The target is a CBS domain-containing protein from Bacillales.

Target sequence: MKSVKDIMTSDVSVCRTDDCLSDAASLMKQKNIGAVPVCDTQGNLMGMVTDRDLVIRGYADKRPDSAPLQQVMSDHLFHCTPECSLEEASRIMAEHQVRRLPVVENGQLMGIISLGDLSTEEMSDEAAGEALQDISERPELH

Starting binder: SAAADEFVDRAMEAVRAKRAAHGGRLDPDQLAQLVVIFMAMKRELGLSEDEYREVYRRLRARVRAEQ

All structures and binding outcomes here are computed predictions, not laboratory measurements.

## Position 45

Does L to Y at position 45 of the binder raise, lower or preserve predicted binding? It raises it, and this variant becomes the reference. Neither side chain at this helix 2 position makes steady target contact. Elsewhere, binder L26 gains packing against target S136, while binder L31 and L59 leave target I135. These shifts do not readily explain the gain.

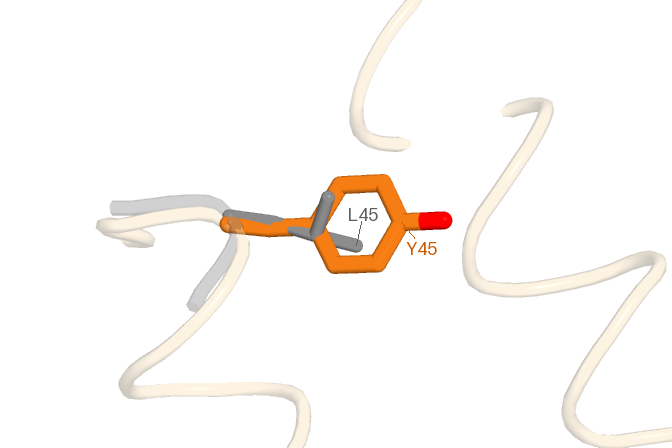
L to Y at position 45, old side chain gray and new orange, with no target residue (blue in close-ups) near enough to draw. Here and below, any dashes link polar atoms that lie close in one sampled model; the text follows the consensus of the predictions, so the two can differ.

## Positions 14 and 43

Is there a predicted binding penalty from A to L at position 14 with R to V at position 43? No, there is a bonus, and both mutations are kept. Position 14 makes no steady target contact either way. In helix 2, R43 pairs with target E88 but sits near the positive R91; valine touches only E87. Relieving that repulsion may help, though neither mutation is tested alone.

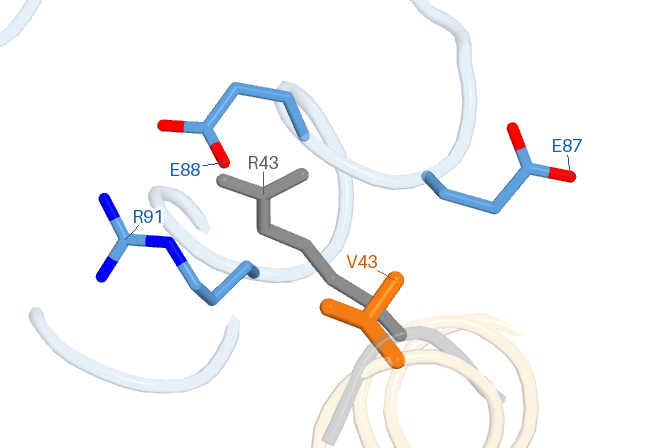
R to V at position 43, with target E87, E88 and R91.

## Position 60

Is predicted binding lost with R to G at position 60? Yes, it declines. From helix 3, R60 lies against target A131 and forms salt bridges with E130 and D134. Glycine only grazes this patch, so the missing charge pairing probably matters, as may glycine's tendency to loosen helices.

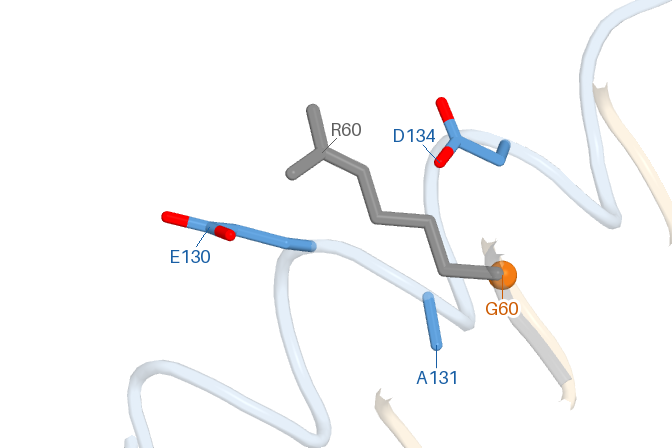
R to G at position 60, with target E130, A131 and D134.

## Positions 26 and 42

Which is predicted to bind more tightly, the reference or a variant with L to Q at position 26 and K to R at position 42? The reference, by far. Binder R42 preserves the salt bridge to target E87. In the binder's loop, Q26 still touches target S136, but the hydrogen bond between their backbones disappears. Glutamine could make that bond too, so the loop may have shifted.

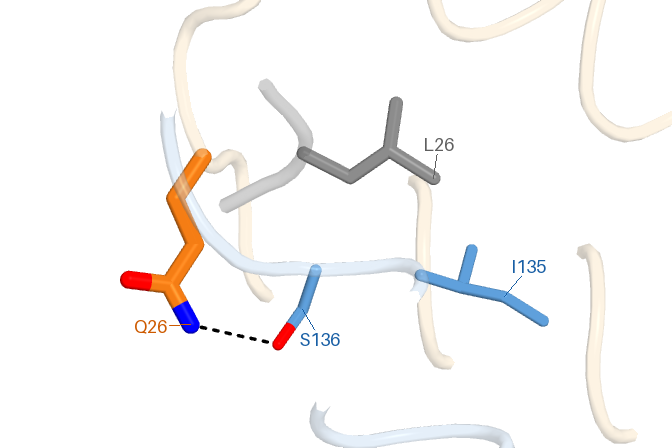
L to Q at position 26, with target I135 and S136.

## Positions 42 and 60

Which way does predicted affinity move with K to R at position 42 and R to E at position 60? Downward. Binder R42 again pairs with target E87. Binder E60 retains its packing but puts negative charge beside target E130 and D134, likely turning attraction into repulsion.

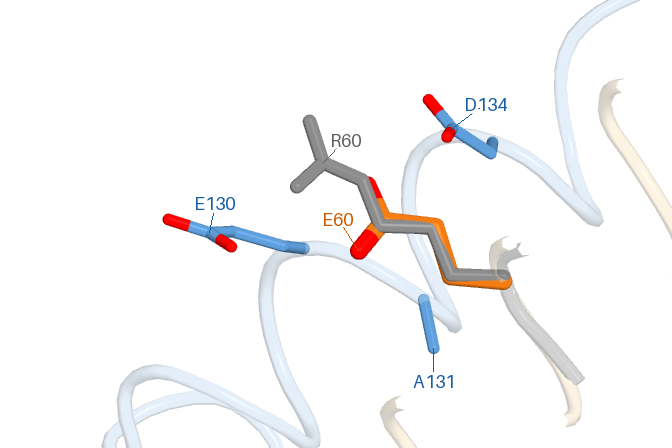
R to E at position 60, with target E130, A131 and D134.

## Positions 50 and 56

Does combining D to E at position 50 with Y to F at position 56 strengthen, weaken or maintain modelled binding? It weakens it greatly. Position 50 has no steady target contact before or after. The ring at 56, in helix 3, still rests on target A127, A128, A131 and L132, but without its hydroxyl it loses the hydrogen bond and packing with E122, the likelier cause.

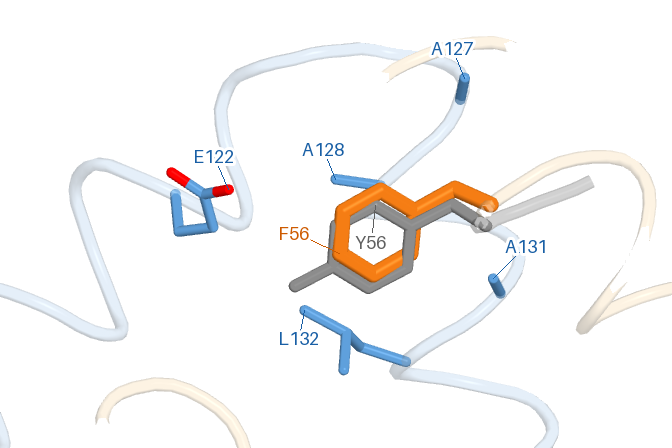
Y to F at position 56, with target E122, A127, A128, A131 and L132.

## Positions 15 and 31

Is there any cost to predicted binding from V to Y at position 15 with L to Y at position 31? Yes, a large one. In the reference, V15 in helix 1 touches target I135, and L31 in helix 2 nestles against M123, L132 and S136. The variant cannot be placed confidently, so its contacts are unknown; either ring might crowd the interface.

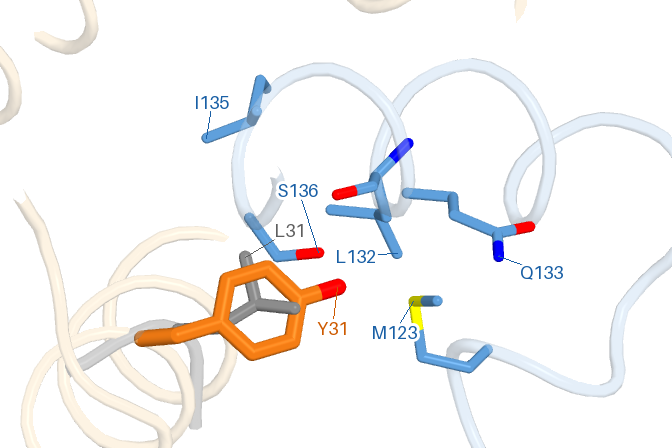
L to Y at position 31, with target M123, L132, I135 and S136.

## Positions 31 and 36

Does computed binding suffer with L to K at position 31 and V to T at position 36? Yes, severely. Binder K31 keeps target M123 and L132 but loses S136, while T36 keeps S90 and L115 but loses A94 and L118. Both mutations bring polar groups to largely nonpolar surfaces, where shedding water is probably costly.

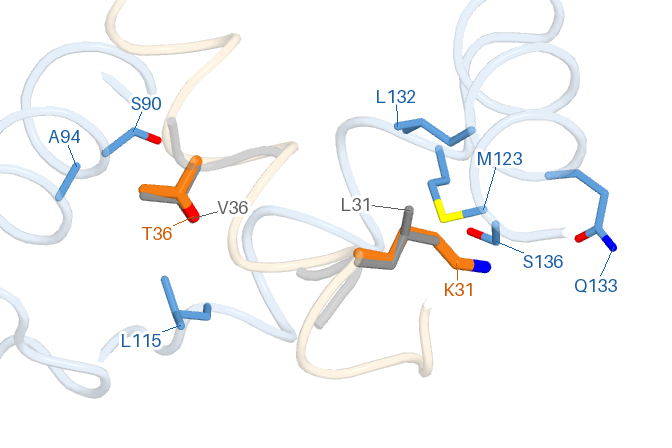
L to K at position 31 and V to T at position 36, with target S90, A94, L115, M123, L132 and S136.

## Positions 49 and 60

Between the reference and a variant with E to N at position 49 and R to W at position 60, which is expected to bind better? The reference, by a wide margin. Asparagine removes a negative charge near target E87, but tryptophan cannot replace arginine's salt bridges to E130 and D134. The variant's placement is uncertain, so this explanation is tentative.

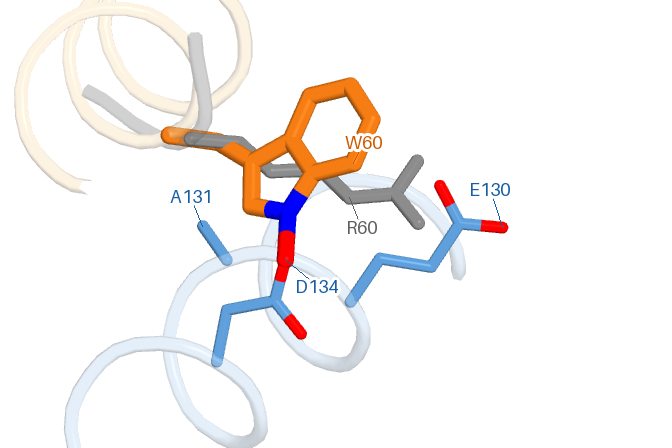
R to W at position 60, with target E130, A131 and D134.

## Positions 19 and 39

Where does predicted affinity go with R to T at position 19 and M to F at position 39? Sharply down. From helix 1, R19 hydrogen-bonds to the target backbone at D134, I135 and E137; the shorter threonine only brushes I135. In helix 2, F39 loses methionine's contacts with target L86 and L118 and picks up E87. Either loss could be responsible.

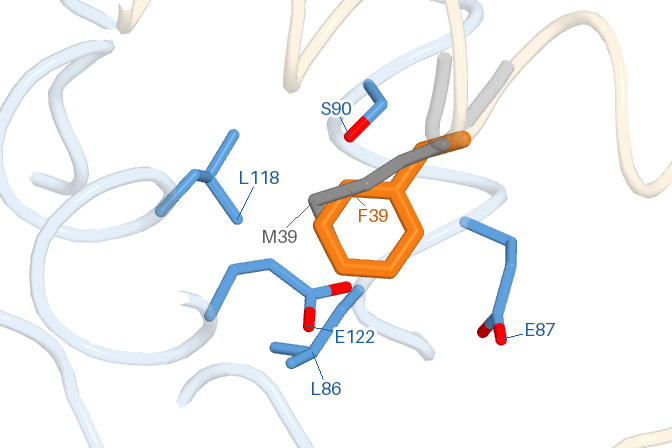
M to F at position 39, with target L86, E87, S90, L118 and E122.

## Positions 33 and 39

Is modelled binding raised, lowered or preserved by Q to D at position 33 with M to W at position 39? It is lowered substantially. Where Q33 only skims the target, D33 forms a salt bridge with R99, and W39 adds a hydrogen bond to target E122. Yet binder L31 loses target M123 and L132, and binder V36 loses L118, suggesting that the bulky ring unseats helix 2.

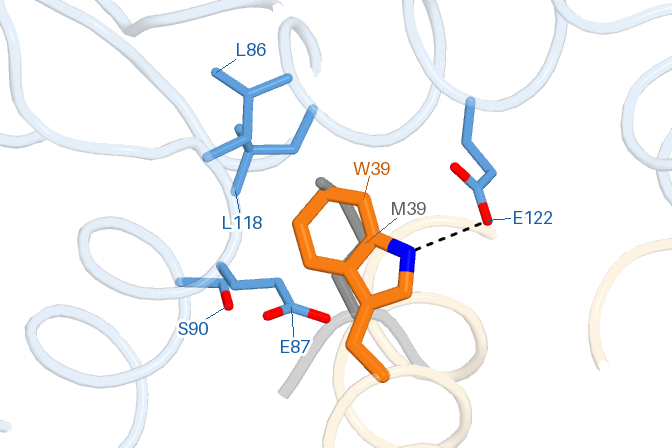
M to W at position 39, with target L86, E87, S90, L118 and E122.

## Positions 26 and 31

Do L to N at position 26 and L to E at position 31 carry a predicted binding penalty? Yes, a heavy one. Both leucines touch target S136, and L31 also covers M123 and L132. No reliable arrangement emerges for the variant, but a charge would plausibly sit poorly on this greasy patch.

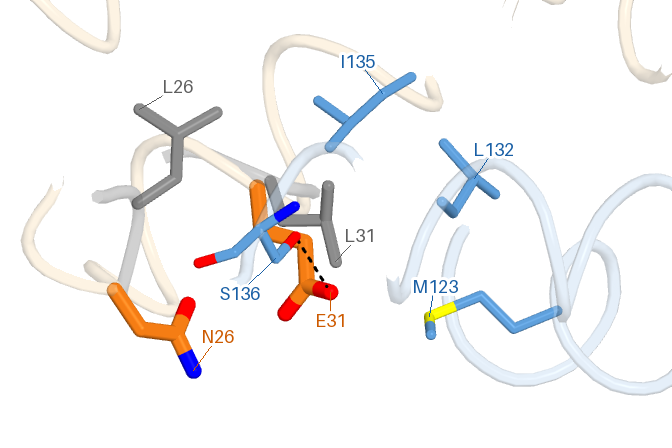
L to N at position 26 and L to E at position 31, with target M123, L132, I135 and S136.

## Positions 31 and 53

Is binding expected to fall with L to W at position 31 and R to Y at position 53? Yes, steeply, and the modelled complex is too uncertain to read. Tryptophan may be too large for leucine's place against target M123 and L132, while tyrosine cannot retain binder R53's salt bridge to target D125.

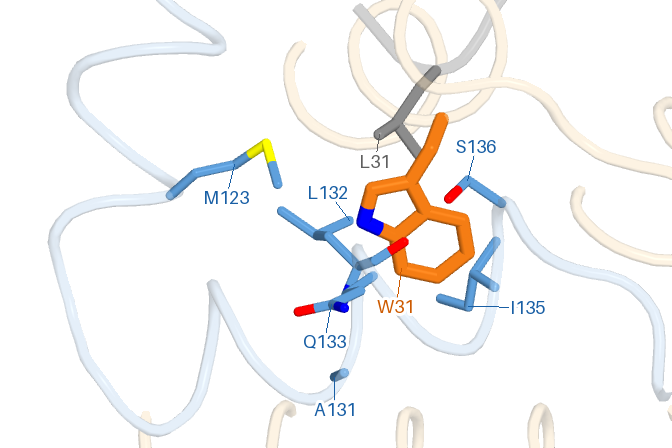
L to W at position 31, overlaid on the earlier design's pose, with target M123, L132, I135 and S136.

## Positions 35 and 57

Which binds more tightly in the predictions, the reference or a variant with V to A at position 35 and R to E at position 57? Neither; they look equivalent, and the reference stays. Binder A35 gives up target E122 but keeps S119 and L132, remaining nonpolar. Binder E57 loses arginine's contact with target A127. Together, these losses appear tolerable.

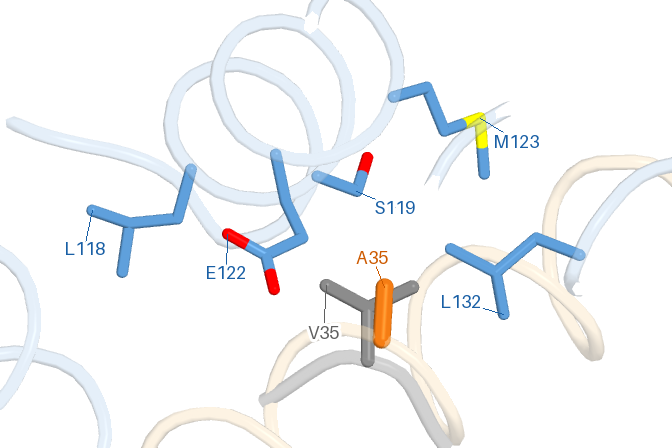
V to A at position 35, with target S119, E122 and L132.

## Positions 32 and 57

In which direction does computed affinity move with A to F at position 32 and R to V at position 57? Far downward, with no dependable placement on the target. Binder A32 sits against target L115, perhaps leaving no room for a ring. The previous variant tolerates losing R57's contact with target A127, which casts suspicion on F32 without isolating it.

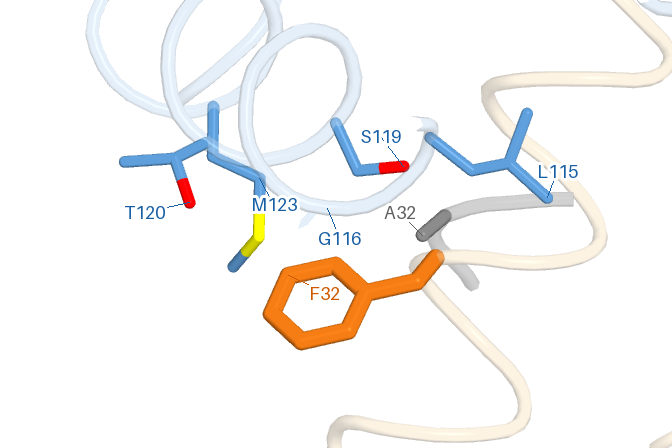
A to F at position 32, with target L115, G116 and S119.

## Positions 33 and 43

Does Q to E at position 33 with V to L at position 43 increase, reduce or preserve predicted binding? It increases it, and both mutations are kept. Binder E33 rests against target R99 and forms a salt bridge. Binder L43 reaches beyond E87 to E88 and R91, restoring arginine's packing without its charge. Either or both may help.

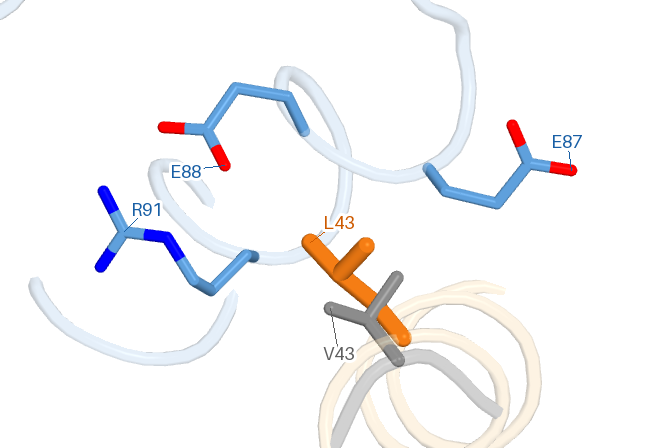
V to L at position 43, with target E87, E88 and R91.

## What the target wants

This variant is the best overall, with a confidently modelled interface and far better predicted binding than the start. It carries L14, E33, L43 and Y45.

Final binder: SAAADEFVDRAMELVRAKRAAHGGRLDPDQLAELVVIFMAMKLEYGLSEDEYREVYRRLRARVRAEQ

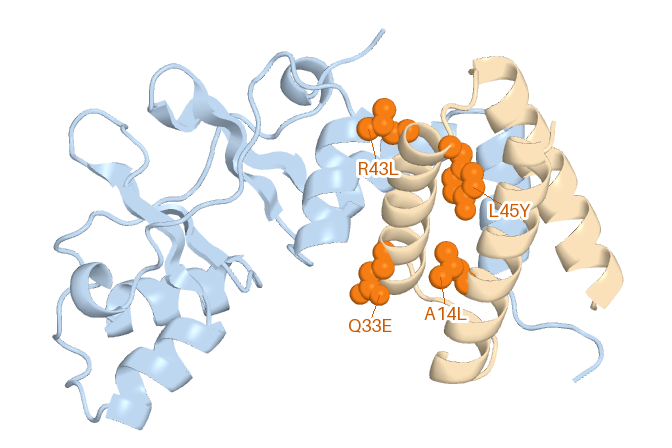
The final complex, target pale blue and binder pale orange, with side chains that differ from the start as orange spheres.

The predictions favor a nonpolar face on binder helix 2: L31 against target M123 and L132, small A32 against L115, and V36 and flexible M39 against L118. Leucine also suits position 43, while position 35 appears to accept alanine.

Around that face, they favor matched charges, with binder R60 facing target E130 and D134, R53 facing D125, K42 facing E87 and E33 facing R99. They also favor keeping the hydrogen bonds from binder Y56 to target E122, and from R19 and the L26 backbone to the target backbone around S136.

The evidence mostly comes from paired mutations, but it argues against rings at 31, 32 or 39, polar side chains at 26, 31 or 36, and giving up arginine at 60.